Researcher: The target is a Nudix hydrolase domain-containing protein from Bacillales.

Target sequence: MTMLVKYVITSGAVVMNTNGEILLKKDPKRGWELPGGQVEEGEAFQETVIREVKEETGIDIEVLSFCGVSQEISNHICNMWWLAKALNDETKTSEESLEVVFCDVEEALYRMGNENFRQELCQCLKKGEHPFCFSY

Starting binder sequence: MTNQEALDKAERYLEAMRTAETNQEVSDALLRQLQEAQKLKHSGDPKYEARGEEIAKALEEIAMQ

Folding the sequences together gives this model.
């Protein structure tokens, strides 16, 4: 039976470099956030996050593990979260990413003004509690 | 809802995830399965907590495919 409410699936990642820094991008409207985007028709979830991170930040990644899901109830969004490692360090900006940086976890949490985005990052870092699920 | 009812739902949604063919079917099964598994993982009953962990890990294995 098909649900009456249609959700969008997204796929995003905590991308870490060898120094333990986390990749962030600055969205023109949402501010500092983890990279990711909508799953397109015919894409596996890992393909989505690889594509979106590359498009938004210029970084190639290797996906390591599935972290969990955060649900945006009012927006009807199901966000899938992944851990990944960066395969290069040459970032680039775009219309969707005004700034792109690697920064340590404390700086990432400071830059992210949205408490729910901070919670998503924190939950991704709690590997013993994966897969996580929470809603906002 | 009882712990057994939550377990029954989590198992049905896990199977729905395994047989899903569209992104909407995947979204429905994923979200619902994880919600029920989380109830079990926090139920306070070790039998159901263990089952919740097993079901959540099965989902992780599917998502990694």
């Amino acid at each position: 039976m098909t649900m009456l409410v249609k959700y969008v699936i997204t796929s995003g990642a905590v991308v870490m470099n060898t120094n333990g820094e986390i990749l962030l991008k600055k969205d023109p409207k949402r501010g500092w956030e983890l990279p990711g985007g909508q799953v397109e028709e015919g894409e596996a979830f890992q393909e989505t996050v690889i594509r979106e991170v590359k498009e938004e930040t210029g970084i190639d990644i290797e996906v390591l593990s599935f972290c969990g899901v955060s649900q945006e109830i009012s927006n009807h969004i199901c966000n899938m979260w992944w851990l990944a490692k960066a395969l290069n360090d040459e970032t680039k900006t775009s219309e969707e990413s005004l700034e792109v940086v690697f920064c340590d976890v404390e700086e990432a949490l400071y830059r992210m003004g949205n408490e729910n985005f901070r919670q998503e990052l924190c939950q991704c870092l709690k590997k013993g509690e994966h897969p996580f699920c929470f809603s906002y | 809802m009882t712990n057994q009812e939550a377990l029954d739902k989590a198992e049905r949604y896990l199977e729905a995830m395994r047989t899903a063919e569209t992104n909407q079917e995947v979204s429905d099964a994923l979200l619902r399965q994880l919600q029920e598994a989380q109830k079990l993982k926090h139920s306070g009953d070790p039998k159901y907590e263990a089952r919740g962990e097993e079901i959540a890990k099965a989902l992780e294995e599917i998502a990694m495919q």

All structures and binding outcomes here are computed, not measured.

Is the A56I version a better binder than the starting design?

Modeller: No, it is predicted to be poorer. The mutation puts a bulkier, branched side chain in the binder's third helix. Neither version has a reliable placement on the target, so contacts cannot explain the drop. The start remains the working design.

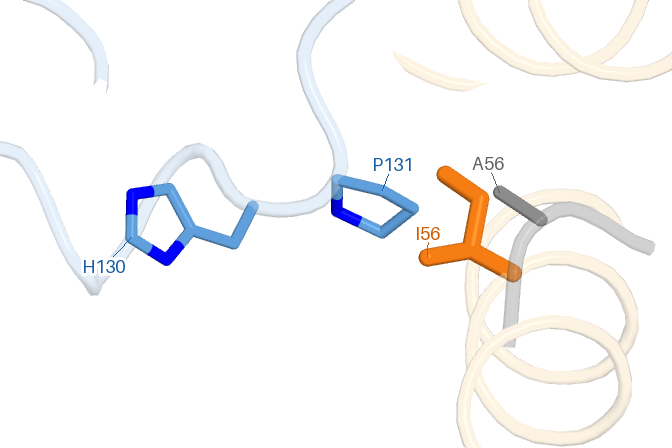
A56I near target H130 and P131, with the old side chain in gray, the new one in orange and target residues in blue. Here and below, any dashes link polar atoms that lie close in one sampled model; only those that persist from model to model count as bonds in the text.

Researcher: How does D28S change affinity?

Modeller: It probably leaves the predicted affinity unchanged. Serine removes a negative charge from the binder's second helix, but the binding position stays uncertain. D28 is kept.

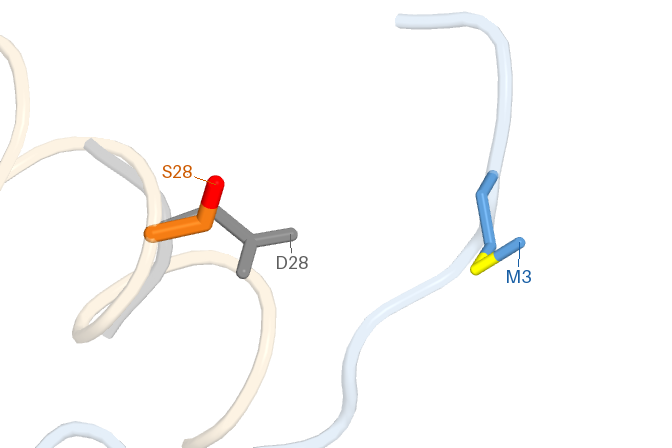
D28S with target M3.

Researcher: Does S27I make the binder more or less sticky?

Modeller: Far stickier, in the prediction. With a small polar serine at this second-helix position, the binder has no settled placement. With isoleucine it does, and the new side chain rests against target Y7, I9, C78 and M80. Filling that largely hydrophobic patch likely anchors the helix. S27I enters the working design.

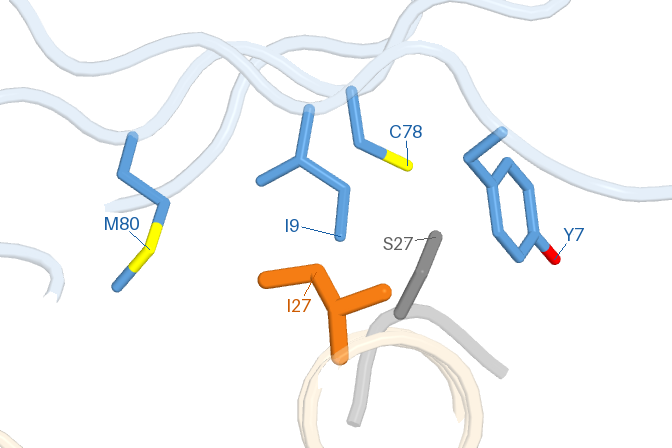
S27I among target Y7, I9, C78 and M80.

Researcher: I only have budget for variants that improve binding. Does Q38F qualify?

Modeller: It doesn't; predicted binding falls sharply. Binder Q38, further along the second helix, only grazes target F132 and C133. With phenylalanine there, the binder can no longer be placed reliably, perhaps because the rigid ring fits poorly where a flexible polar side chain sits. Q38 stays.

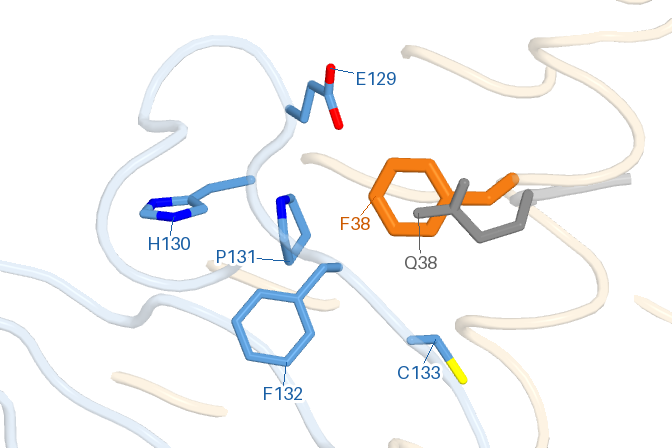
Q38F laid onto the earlier design's pose, beside target E129, H130, P131, F132 and C133.

Researcher: Explain briefly how A63L changes binding.

Modeller: It boosts predicted binding greatly. Near the end of the third helix, alanine reaches only target F66. Leucine reaches target F45, F66, M80 and W82, and its backbone hydrogen bonds to target Q46. Covering this aromatic-rich patch plausibly drives the gain.

Elsewhere, binder L31 picks up target V69 and C78, and binder K41 bonds to the backbone of target E129. Binder Q24 and D28 lose contacts with target Y7, as does binder M64 with target F66. A63L is carried forward.

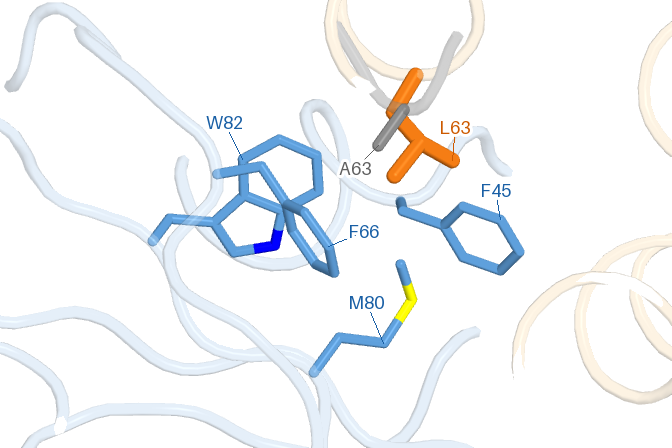
A63L among target F45, F66, M80 and W82.

Researcher: Is the Q35P version a better binder than the working design?

Modeller: No, they are predicted to be on par. In the second helix, glutamine has no lasting partner, while proline touches target C133. Binder Q38 gains a hydrogen bond to the backbone of target P131, binder K41 moves its bond from target E129 to H130, and binder D28 meets target L4. Proline's usual cost in a helix may offset these additions. The working design is unchanged at this step.

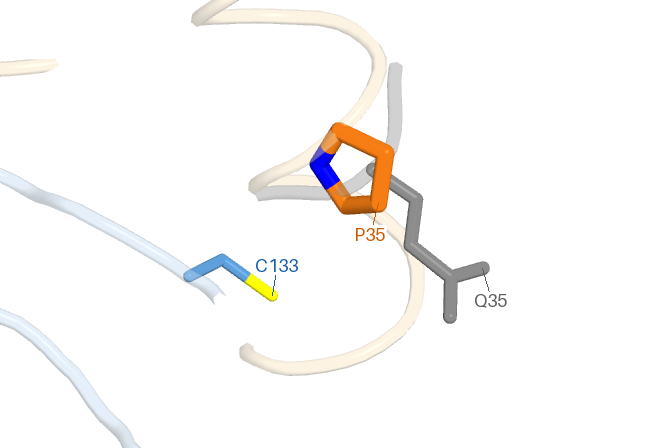
Q35P beside target C133.

Researcher: What does N23W do to affinity?

Modeller: It lowers the expected affinity a great deal. At the start of the second helix, both residues hydrogen bond to the backbone of target E43 and lie against target F45. Binder L31 loses target C78, but that hardly explains so large a drop. Asparagine often caps a helix's start, a role tryptophan may fill poorly. N23 stays.

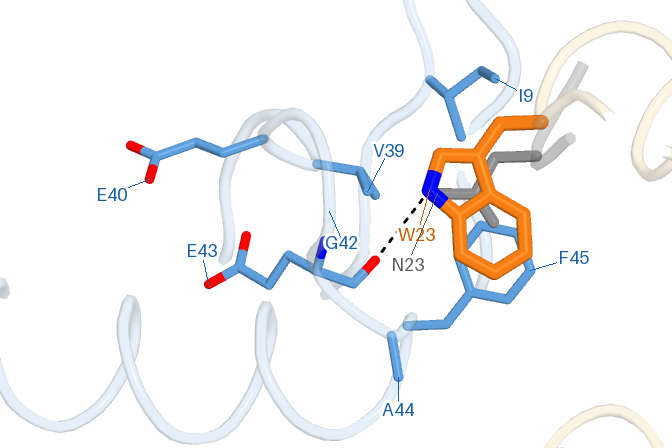
N23W with nearby target residues, including I9, V39, E43 and F45.

Researcher: With Q35P/A37I, does the binder's stickiness change?

Modeller: Yes, it is modelled as stickier. Neither original second-helix residue holds a steady contact, whereas proline meets target C133 and isoleucine meets target P131. Binder Q38 gains hydrogen bonds to the backbones of target E129 and P131, binder K41 switches from target E129 to H130, and binder L59 lets go of target P131.

Since Q35P alone is neutral, the gain probably comes from isoleucine covering the target's nonpolar proline ring, though it may need Q35P alongside. Both mutations join the working design.

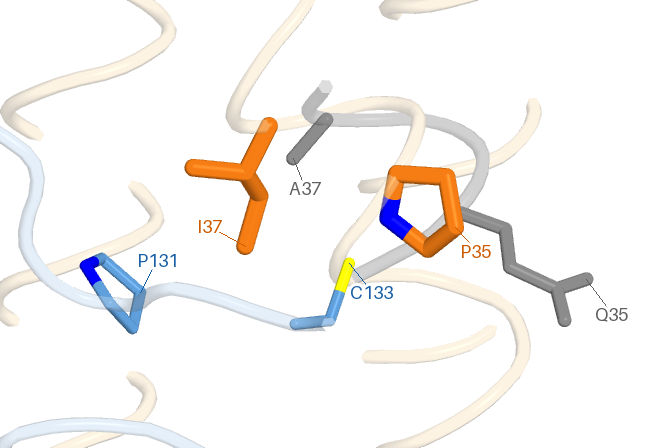
Q35P/A37I beside target P131 and C133.

Researcher: Does L30A earn a place in my budget?

Modeller: It doesn't; predicted binding is flat. This second-helix leucine lies against target F66 and V69. Alanine gives up both, while binder D28 gains a hydrogen bond to target Y7. Either that compensates or the leucine contributes little. L30 is retained.

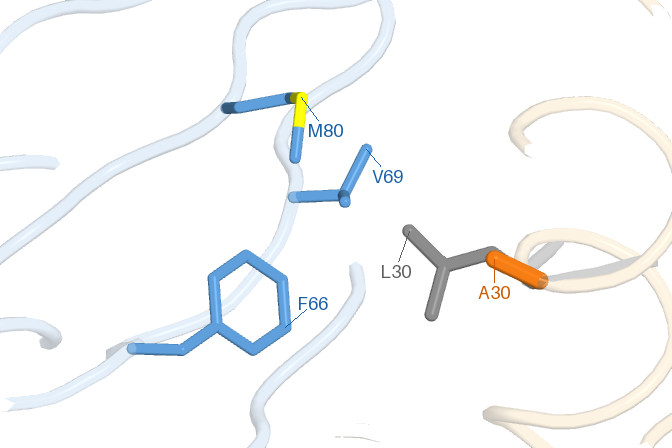
L30A near target F66, V69 and M80.

Researcher: How does V26L change binding?

Modeller: It leaves computed binding as is. Both side chains reach from the second helix to target F45, so the extra length finds no new partner, and binder N23 loses its bond to the backbone of target E43. V26 stays.

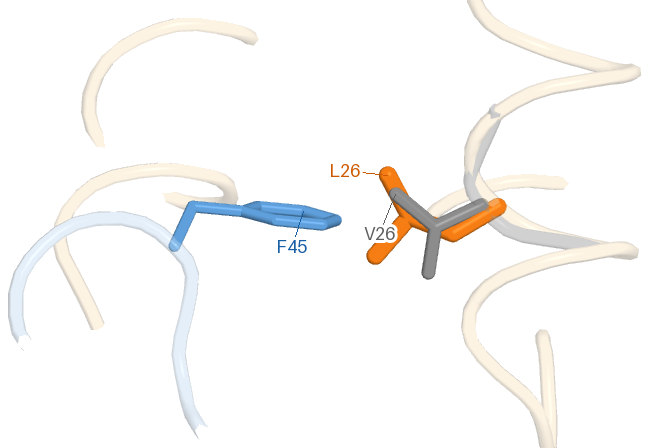
V26L beside target F45.

Researcher: Does N23W/L31W give a better binder than the working design?

Modeller: No, it is predicted to be a poorer one. Binder W23 keeps target F45 but lacks asparagine's bond to target E43. Midway along the same helix, L31 touches target Y7, V69, Q71 and C78, and tryptophan trades Y7 and C78 for C133 and F134. Binder I27 also loses target Y7. N23W hurts on its own in an earlier step and may do so here, so the effect of L31W is unclear. Neither is adopted.

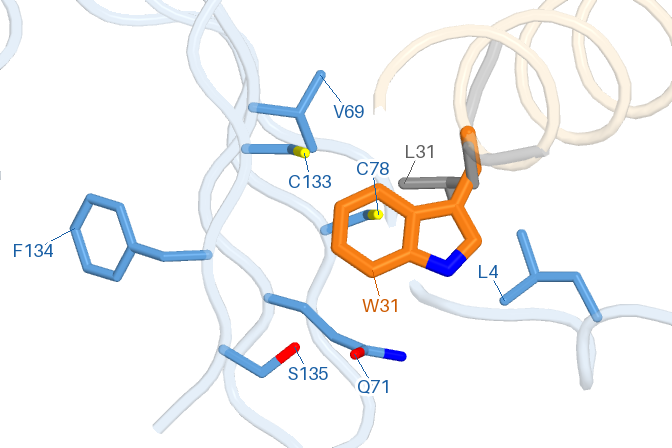
L31W with nearby target residues, including V69, Q71, C78, C133 and F134.

Researcher: How does L31V change affinity?

Modeller: Predicted affinity is probably unchanged. The shorter valine keeps target Y7 and Q71 but no longer reaches V69 or C78, suggesting that a smaller hydrophobic group suffices. The working design keeps L31.

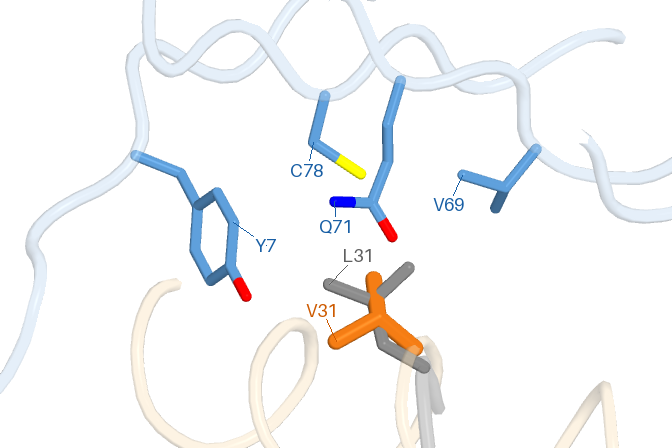
L31V near target Y7, V69, Q71 and C78.

Researcher: Is the binder any more or less sticky with D28I?

Modeller: No, it is modelled as about equally sticky. Aspartate just brushes target Y7, isoleucine just brushes target V5 and Y7, and binder L31 loses target V69. Position 28 seems too peripheral for a hydrophobic side chain to pay off. D28 remains.

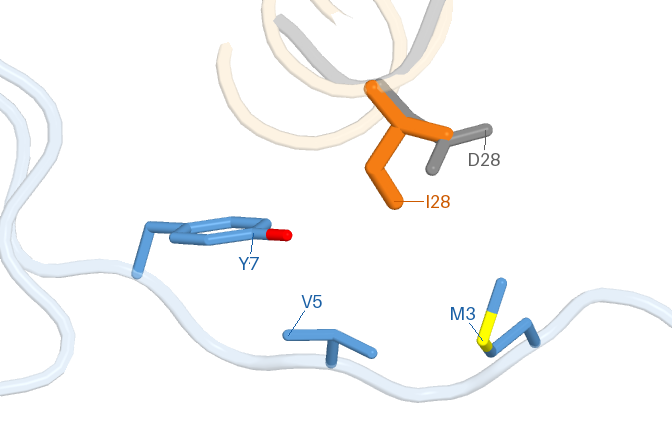
D28I near target M3, V5 and Y7.

Researcher: Does Q33A/H42K qualify for the budget?

Modeller: It doesn't; computed binding is level. Both positions are in the second helix, and 33 has no steady contact with either side chain. Binder H42 hydrogen bonds to target E129, while lysine finds no lasting partner despite its complementary charge. That bond appears dispensable, though neither mutation is tried alone. Neither is kept.

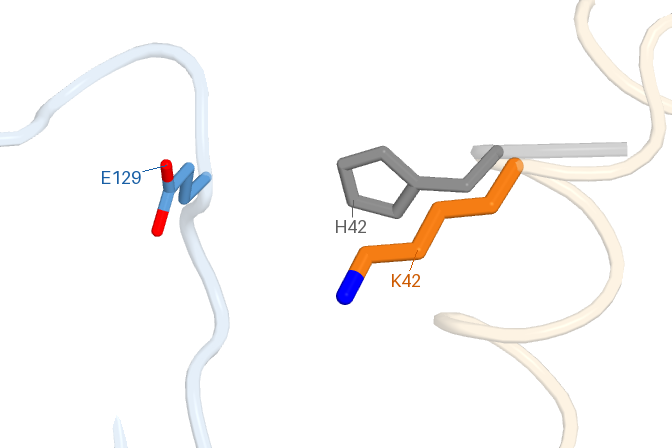
H42K with target E129.

Researcher: Sum up how Q65T changes binding.

Modeller: It leaves predicted binding about where it is. This is the binder's C-terminal residue, in a loop, and either polar side chain only skims target Q46, so there is likely little to gain or lose. Q65 stays.

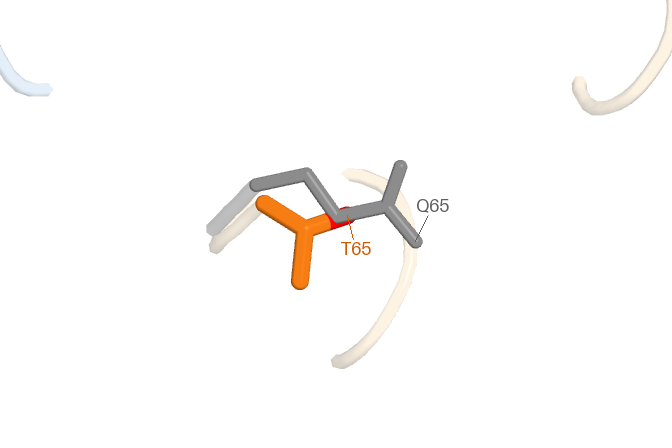
Q65T, with no target residue close enough to be drawn.

Researcher: Is the Y48F version a better binder?

Modeller: No, the prediction puts it on par with the working design. Neither ring at this third-helix position steadily contacts the target, which may be why removing the hydroxyl matters little. Y48 is retained.

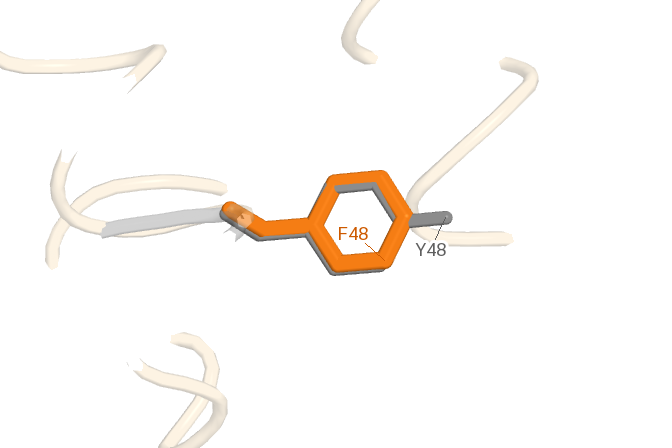
Y48F, with no target residue near enough to show.

Researcher: What happens to affinity with E60D?

Modeller: The expected affinity hardly moves. From the third helix, glutamate lies along target S65 and F66 and hydrogen bonds to the F66 backbone. The shorter aspartate loses the packing but keeps the bond, and binder L63 regains contact with target W82. The bond may be the part that matters. E60 stays.

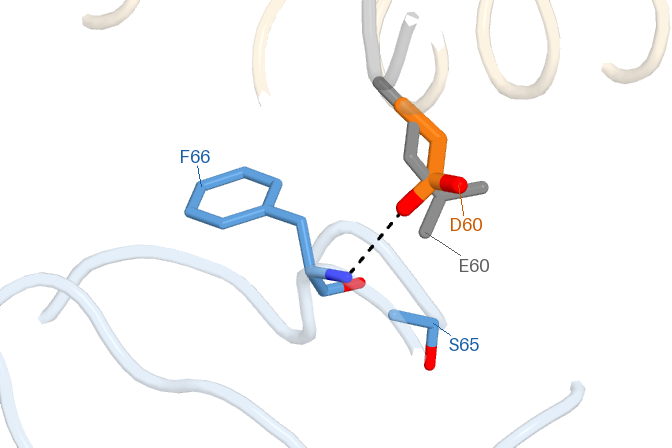
E60D beside target S65 and F66.

Researcher: Does N23L/L34K make the binder more or less sticky?

Modeller: Far less sticky, by prediction. In the working design, N23 bonds to the backbone of target E43 and touches target F45, while L34, also in the second helix, nestles against target V69, P131 and C133. The variant has no dependable placement. Lysine may bring a charge into a nonpolar patch, and leucine lacks asparagine's polar group, but their effects cannot be separated. Neither is adopted.

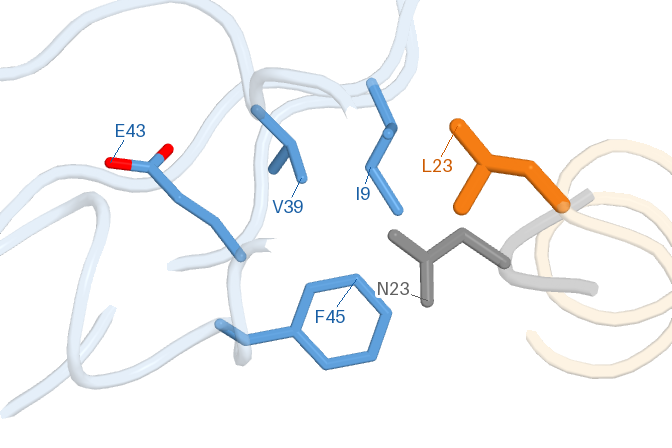
N23L near target I9, V39, E43 and F45.

Researcher: Which design is best overall?

Modeller: The one carrying S27I/Q35P/A37I/A63L. It is predicted to bind far better than the start, and its interface is modelled with confidence.

Final sequence: MTNQEALDKAERYLEAMRTAETNQEVIDALLRQLPEIQKLKHSGDPKYEARGEEIAKALEEILMQ

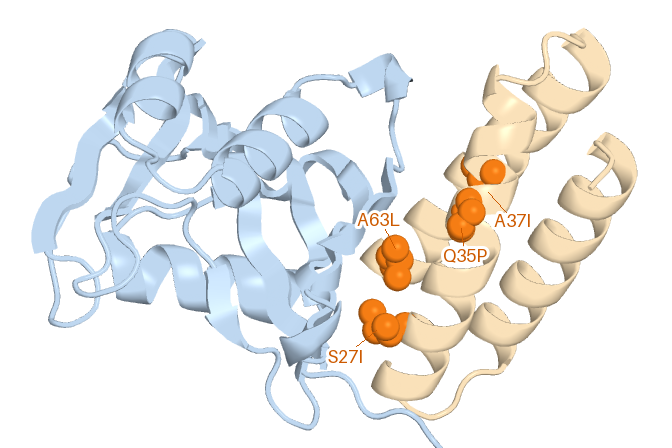
The whole final complex, with the target in pale blue, the binder in pale orange and side chains that differ from the start as orange spheres.

Researcher: What does this target want from a binder?

Modeller: The predictions favor aliphatic side chains on three nonpolar patches. Binder I27 covers target Y7, I9, F45, C78 and M80, and binder L63 covers target F45, F66 and M80; these two bring the largest gains. Binder L34, P35 and I37 cover the region around target P131 and C133.

Around that core, the favored design offers polar side chains to the target's backbone: binder N23 to target E43, Q38 to target E129 and P131, K41 to target H130, and E60 to target F66, where aspartate also serves. The changes tried at binder positions 26, 28, 30, 33, 42, 48 and 65 make little difference, as does valine at 31.

The predictions argue against tryptophan at binder position 23, phenylalanine at 38 and the N23L/L34K pair. They also favor alanine at 56, which sits against target P131 in the final design, although isoleucine is compared there only in the starting design.